Biochemist: The target is a DUF465 domain-containing protein from Pseudomonadota: MQTEHLDHALEQEFAGHGQTIHNLKVSDPAFKSLLELNHQIWREIHNIENGVTAASDDYLTALRKQRLSILDDVARHISAAEQ

The starting nanobody, numbered sequentially along its chain, is: QVQLVESGGGSVQAGGSLRLSCAASGNLRNFLYVGWFRQAPGKEREGVAALIVNTDYTYYADSVKGRFTVSLDNAKNTVYLQMNSLKPEDTALYYCAAIRSSRGDNPLRPEDVDYWGQGTQVTVSA

The two are predicted to dock like this:
């Protein structure tokens, strides 16, 4: 499992929110699922960009858009938990 | 962790239109794809249309391109299939589907589906 890699990338993206991310990952199955989807999409984007996987430009663009939407959802979960 | 309930099926003459709806009880934003499959009598379930959640990326079976449109309303947590120019060969039980992950850019493989609805019947008479 690449949970440790995912956590590091998210902590860079959401600097200062590491405790909240950890707490949510443990306590909220929907949040955990969201993080897992983010990791799957990040990995696929990486493989396409590095030539490991062939894909159309439209598909790559869609993966990038979906990942941004997922990160917005992560931000909303963090904000709600920190109120 | 999601329940999918289809509606909007019915009988229509060839050339007609129907709009299918799929209400979800869980958050569809946690899935890579949402879409529609169908199964005609005596045939295997086949993919019809799907979209990557929160994007404009759609994927259609060749047999429905230009006639069917899949869409998602995030506020209502509802997937739609607009079916125009219907043909008798479109007669089938139509299933809503949610896909958490897929092997590449083709989401129309039934084996990749994580959650299925119960189905809604579409019948197109000549």
């Amino acid at each position: 499992m690449q949970t440790e890699h995912l956590d590091h990338a998210l902590e860079q993206e959401f600097a200062g929110h590491g405790q909240t991310i950890h707490n949510l990952k443990v306590s909220d199955p929907a949040f955990k699922s969201l993080l897992e989807l983010n990791h799957q999409i990040w990995r696929e984007i990486h493989n396409i960009e590095n030539g490991v996987t062939a894909a159309s430009d439209d598909y790559l663009t869609a993966l990038r858009k979906q990942r941004l939407s997922i990160l917005d959802d992560v931000a909303r979960h963090i904000s709600a938990a920190e109120q | 962790q999601v329940q999918l309930v289809e509606s909007g099926g019915g009988s229509v003459q060839a050339g007609g239109s129907l709009r299918l709806s799929c209400a979800a009880s869980g958050n569809l934003r946690n899935f890579l794809y949402v879409g529609w499959f169908r199964q005609a009598p005596g045939k295997e379930r086949e993919g019809v249309a799907a979209l990557i959640v929160n994007t404009d990326y759609t994927y259609y079976a060749d047999s429905v391109k230009g006639r069917f449109t899949v869409s998602l309303d995030n506020a209502k947590n509802t997937v739609y299939l607009q079916m125009n120019s219907l043909k008798p060969e479109d007669t089938a039980l139509y299933y809503c589907a949610a896909i958490r992950s897929s092997r590449g850019d083709n989401p129309l493989r039934p084996e990749d589906v994580d959650y299925w609805g119960q189905g809604t019947q579409v019948t197109v008479s000549a």

Where does it sit?

Structural biologist: On a mostly helical face, spanning target residues Ala30 to Glu44 and Asp58 to Arg76, plus the loop at Ala55 and Ser56. Every structure and binding outcome here is computed, not measured.

Biochemist: How does Ser101Lys, in CDR3, change affinity?

Structural biologist: It is predicted to leave it about unchanged. Serine grazes target Gln40, while the longer lysine rests against it, to no evident benefit.

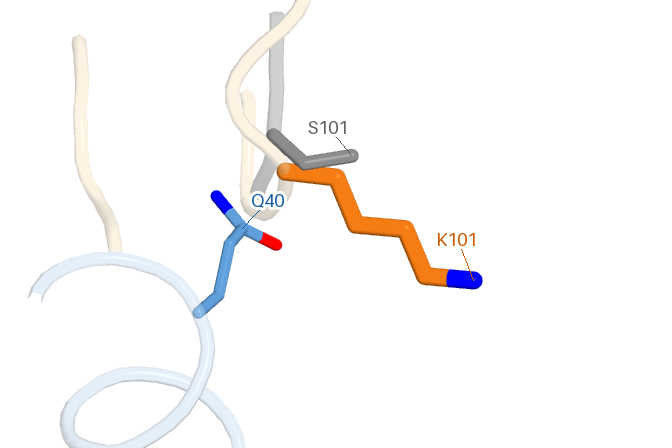
Ser101Lys beside target Gln40, with the old side chain gray, the new one orange and target residues blue. Only one of the repeated predictions is pictured each time, with dashes for its possible hydrogen bonds; only those that persist from model to model count as bonds in the text.

Biochemist: I'm tempted to drop Val53Asn, in CDR2. Would I miss a better binder?

Structural biologist: No, predicted binding declines. Either residue only brushes target Gln66, but the nanobody's Phe31 and Leu32 lose their backbone hydrogen bonds to that glutamine, and its Arg29 loses one to target Ser69. Valine may help position neighboring CDR1.

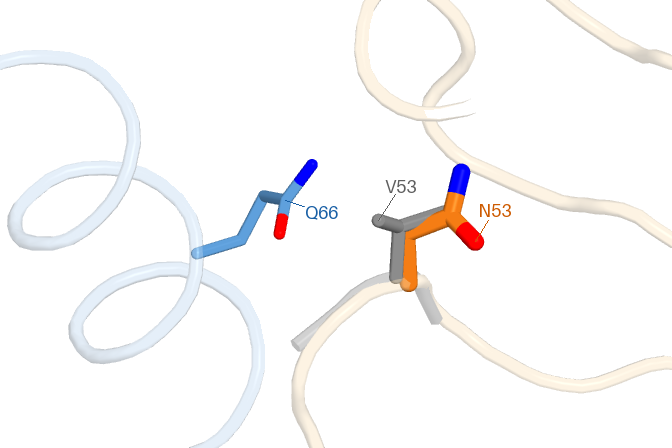
Val53Asn near target Gln66.

Biochemist: Does binding survive Asp105Glu, in CDR3, intact?

Structural biologist: Yes, and it is predicted to improve. Aspartate lies against target Tyr59. Glutamate keeps that contact and hydrogen bonds to both the side chain and backbone of target Ser56, presumably because its extra methylene supplies the reach. This becomes the current lead.

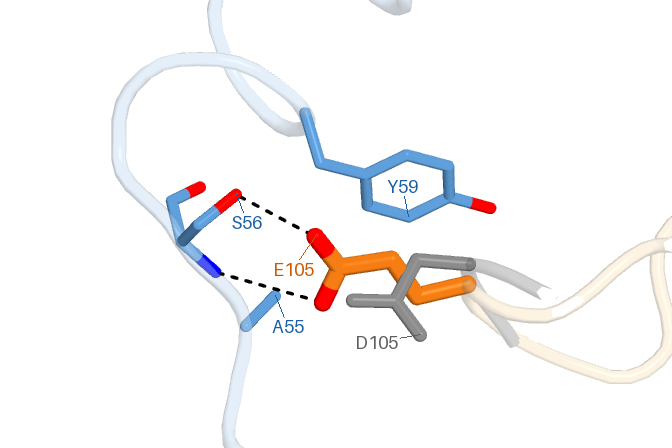
Asp105Glu with target Ala55, Ser56 and Tyr59.

Biochemist: Tell me whether Ser102Ala, also in CDR3, gains or loses affinity.

Structural biologist: Neither, by prediction. Removing the hydroxyl costs hydrogen bonds to target Glu44 and Tyr59, so those bonds appear dispensable.

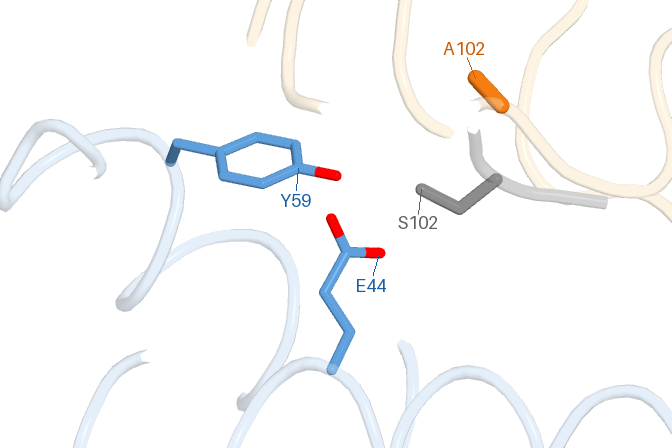
Ser102Ala with target Glu44 and Tyr59.

Biochemist: Would Tyr57Trp, in CDR2, be a stronger or weaker candidate?

Structural biologist: It looks equivalent in the model. Both rings cover target Asp58, Tyr59 and Ala62. The nanobody's Tyr33 gains a hydrogen bond to target Tyr59, without apparent advantage.

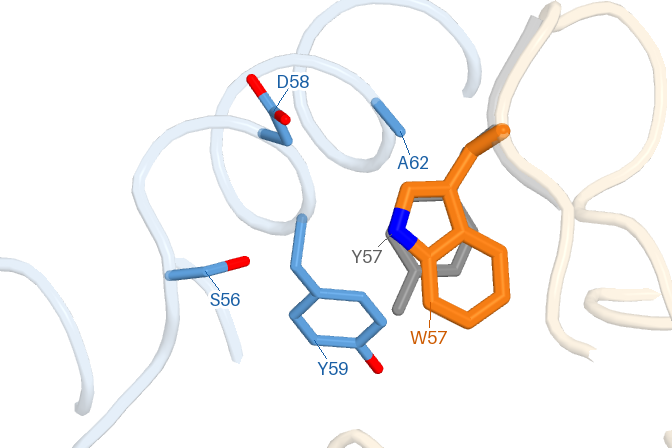
Tyr57Trp with target Ser56, Asp58, Tyr59 and Ala62.

Biochemist: What does Ile52Ser, in CDR2, do to affinity?

Structural biologist: It is predicted to lower it sharply. Isoleucine nestles against target Tyr59 and Gln66, whereas with serine the nanobody cannot be placed reliably. A small polar residue probably leaves an important hydrophobic space unfilled.

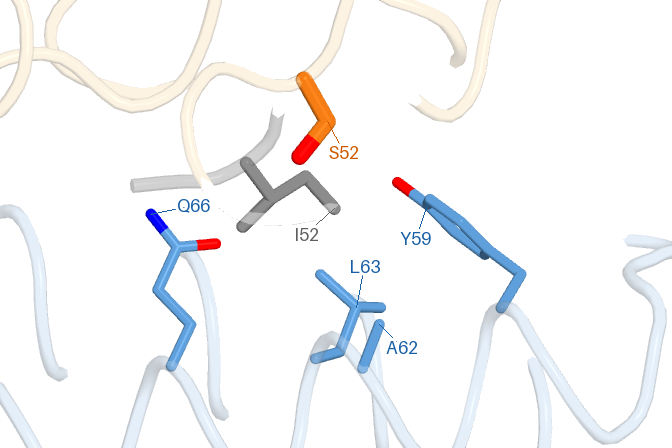
Ile52Ser with target Tyr59, Ala62, Leu63 and Gln66.

Biochemist: Would dropping Arg100Gln, in CDR3, mean missing a better binder?

Structural biologist: No, expected binding is about the same. Both residues merely skim target Ser33, Leu37 and Gln40, so there seems little to lose.

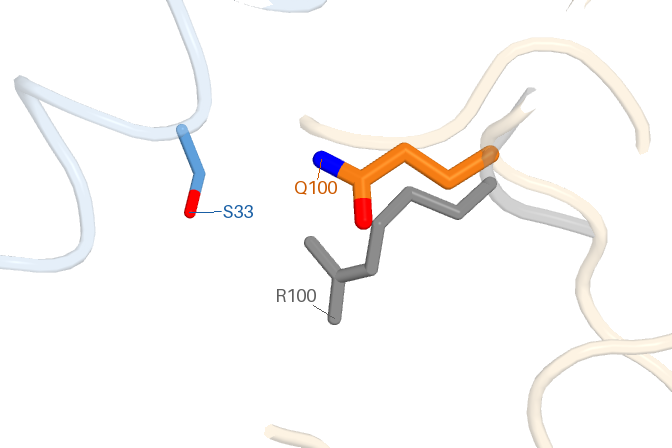
Arg100Gln near target Ser33.

Biochemist: Does binding hold up with Glu105Tyr?

Structural biologist: No, predicted binding weakens greatly. Both hydrogen bonds to target Ser56 vanish, and tyrosine makes only glancing contact with target Ala54 and Tyr59. The bulky ring apparently cannot replace a well-placed carboxylate.

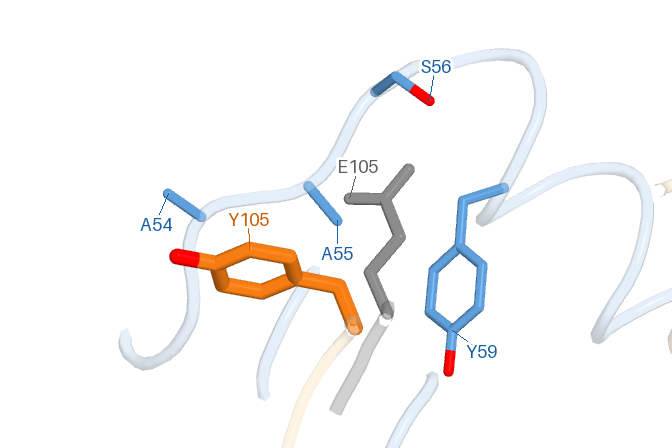
Glu105Tyr with target Ala54, Ala55, Ser56 and Tyr59.

Biochemist: Does Ser101Pro gain or lose affinity?

Structural biologist: It loses predicted affinity. Proline adds contact with target Leu37 and Gln40, and the nanobody's Leu32 reaches target Leu63, but the backbone bonds from its Phe31 and Leu32 to target Gln66 disappear. Since lysine is tolerated here, proline's rigid backbone may be shifting the loops.

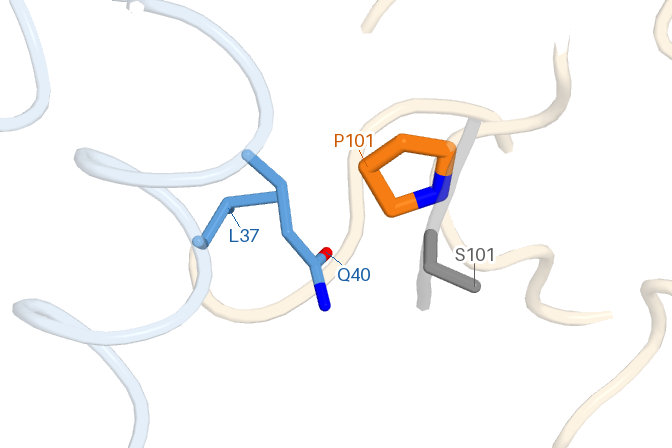
Ser101Pro with target Leu37 and Gln40.

Biochemist: Is Leu32Arg, in CDR1, a stronger or weaker candidate?

Structural biologist: Stronger, the predictions suggest. Leucine touches target Ile41 and bonds through its backbone to target Gln66. Arginine keeps both, extends along target Leu37 and Gln40, hydrogen bonds to target Gln40 and Tyr59, and forms a salt bridge with target Glu44. Its long stem and charged tip seem to suit this hydrophobic patch with an acidic edge. The nanobody's Val53 also gains a backbone bond to target Gln66. This mutant, retaining Glu105, becomes the current lead.

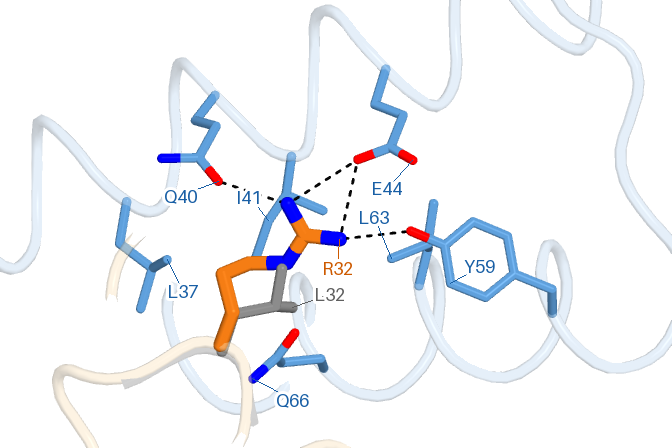
Leu32Arg with target Leu37, Gln40, Ile41, Glu44, Tyr59, Leu63 and Gln66.

Biochemist: How does Arg100Ser affect affinity?

Structural biologist: Predicted affinity hardly moves. In the current lead, Arg100 has a salt bridge with target Glu36 and a backbone bond to target Gln40. Serine keeps only the latter. Meanwhile the nanobody's Arg32 trades a hydrogen bond from target Tyr59 to Gln66, and its Tyr33 picks up target Tyr59.

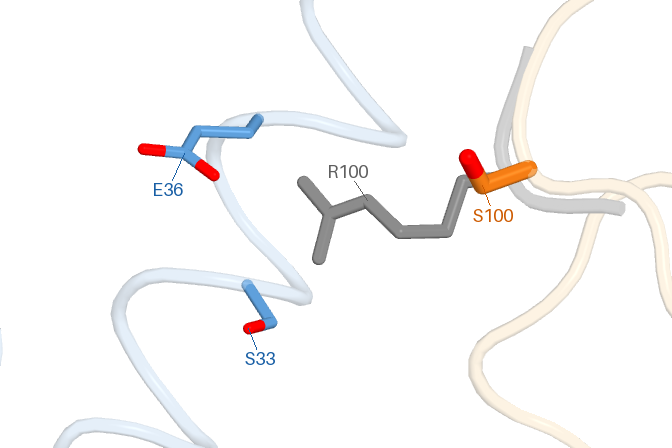
Arg100Ser with target Ser33 and Glu36.

Biochemist: I'm tempted to discard Val53Gln. Would I miss anything?

Structural biologist: No, predicted binding falls steeply. The backbone bond from this position to target Gln66 goes, and the nanobody's Arg32 loses its hold on target Gln40. As with asparagine, a polar amide seems to unsettle CDR1 where compact, branched valine supports it.

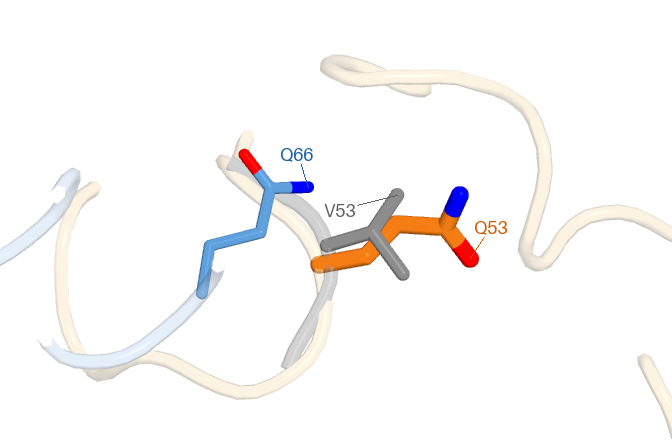
Val53Gln near target Gln66.

Biochemist: Does binding survive Asn30Arg, in CDR1?

Structural biologist: Yes, it is predicted to stay about level. Asparagine touches target Leu34, and arginine adds target Ala30 and Ser33. Possibly offsetting that, the nanobody's Arg29 loses its bond to target Ser69, and its Arg32 loses packing against target Gln40.

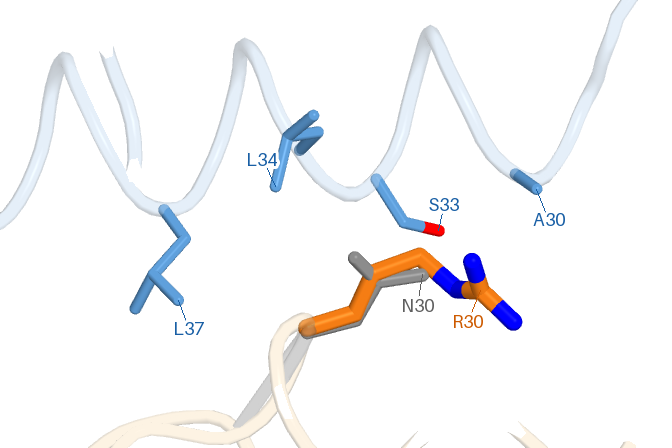
Asn30Arg with target Ala30, Ser33, Leu34 and Leu37.

Biochemist: Tell me whether Arg100Lys gains or loses affinity.

Structural biologist: Neither, as modelled. Though still positive, lysine does not keep the salt bridge to target Glu36, while the backbone bond to target Gln40 persists.

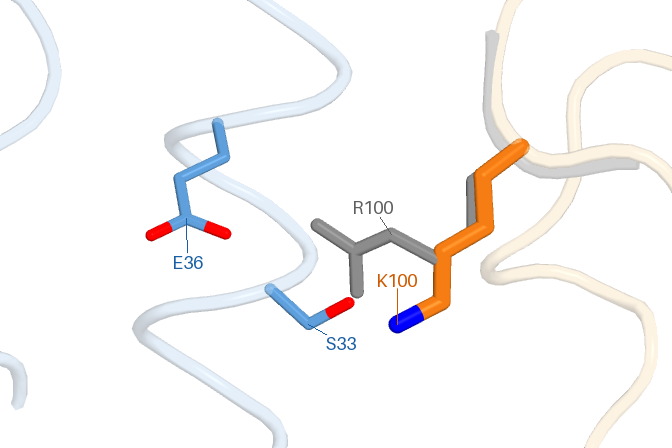
Arg100Lys with target Ser33 and Glu36.

Biochemist: Would Tyr57Phe be stronger or weaker?

Structural biologist: It is predicted to be comparable. Phenylalanine covers the same target Asp58, Tyr59 and Ala62. Together with tryptophan, that suggests the ring does the work and the hydroxyl is optional.

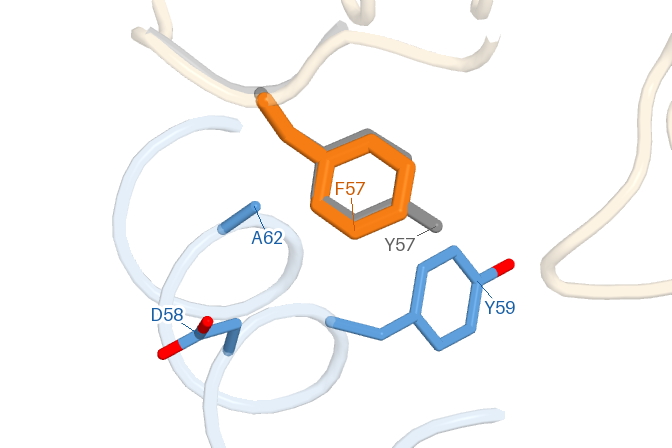
Tyr57Phe with target Asp58, Tyr59 and Ala62.

Biochemist: How does Phe31Tyr, in CDR1, change affinity?

Structural biologist: Very little, by prediction. This position bonds to target Gln66 through its backbone, which tyrosine does equally. The nanobody's Arg29 loses its bond to target Ser69 at no clear cost.

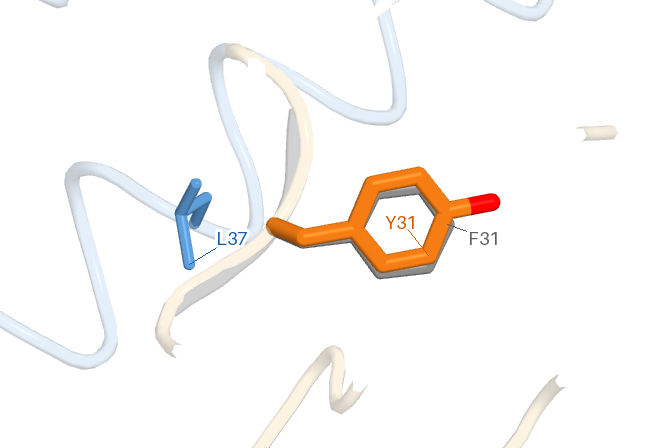
Phe31Tyr near target Leu37.

Biochemist: Could I drop Arg100Gln on the current lead, with Arg32 present, without missing a better binder?

Structural biologist: Yes, expected binding is again similar. The backbone bond to target Gln40 stays, and the nanobody's Arg32 switches a hydrogen bond from target Tyr59 to Gln66. The salt bridge to target Glu36 goes, as with serine and lysine, so it seems to contribute little.

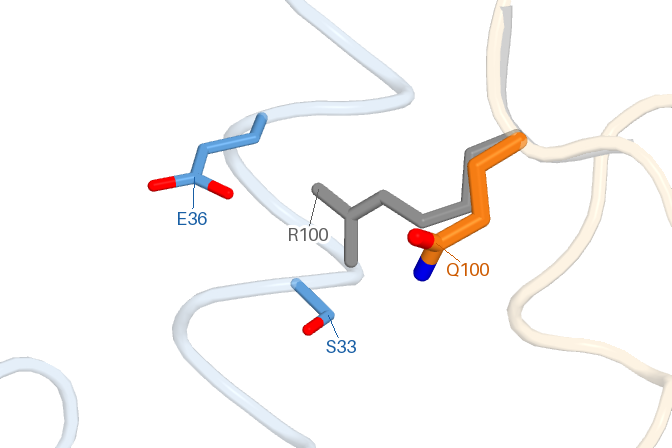
Arg100Gln with target Ser33 and Glu36.

Biochemist: Does binding survive Thr55Ile, in CDR2, intact?

Structural biologist: No, it is predicted to weaken. Both residues lie against target Ala62, Lys65 and Gln66, but the nanobody's Val53 and Asn54 lose their hydrogen bonds to target Gln66 and Ser69, respectively. A new bond from its Tyr33 to target Tyr59 does not compensate. Added bulk or the missing hydroxyl may distort the loop.

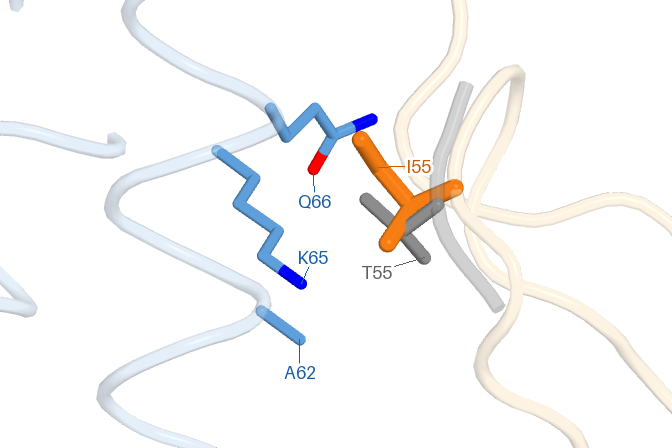
Thr55Ile with target Ala62, Lys65 and Gln66.

Biochemist: Which design comes out best overall?

Structural biologist: Leu32Arg/Asp105Glu, which has a confidently modelled interface and far better predicted binding than the start: QVQLVESGGGSVQAGGSLRLSCAASGNLRNFRYVGWFRQAPGKEREGVAALIVNTDYTYYADSVKGRFTVSLDNAKNTVYLQMNSLKPEDTALYYCAAIRSSRGENPLRPEDVDYWGQGTQVTVSA

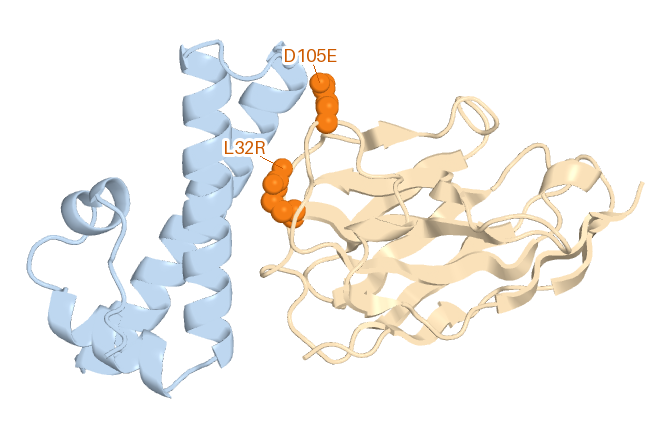
The final complex, with the target pale blue, the nanobody pale orange and the side chains of Arg32 and Glu105 as orange spheres.

Biochemist: So what does this target want from a binder?

Structural biologist: The predictions favor long, charged side chains at two nanobody positions: arginine at 32, crossing target Leu37 and Ile41 to reach Glu44, and glutamate at 105, reaching target Ser56. They also favor hydrophobic isoleucine at 52 against target Tyr59 and Gln66, valine at 53, threonine at 55 and an aromatic ring at 57. Positions 30, 31, 100 and 102 tolerate the replacements tried.

They disfavor serine at 52, amides at 53, isoleucine at 55, proline at 101 and tyrosine at 105. Above all, they favor preserving the backbone hydrogen bonds from CDR1 and CDR2 to target Gln66, since losing them repeatedly accompanies weaker predicted binding, even when new contacts form elsewhere.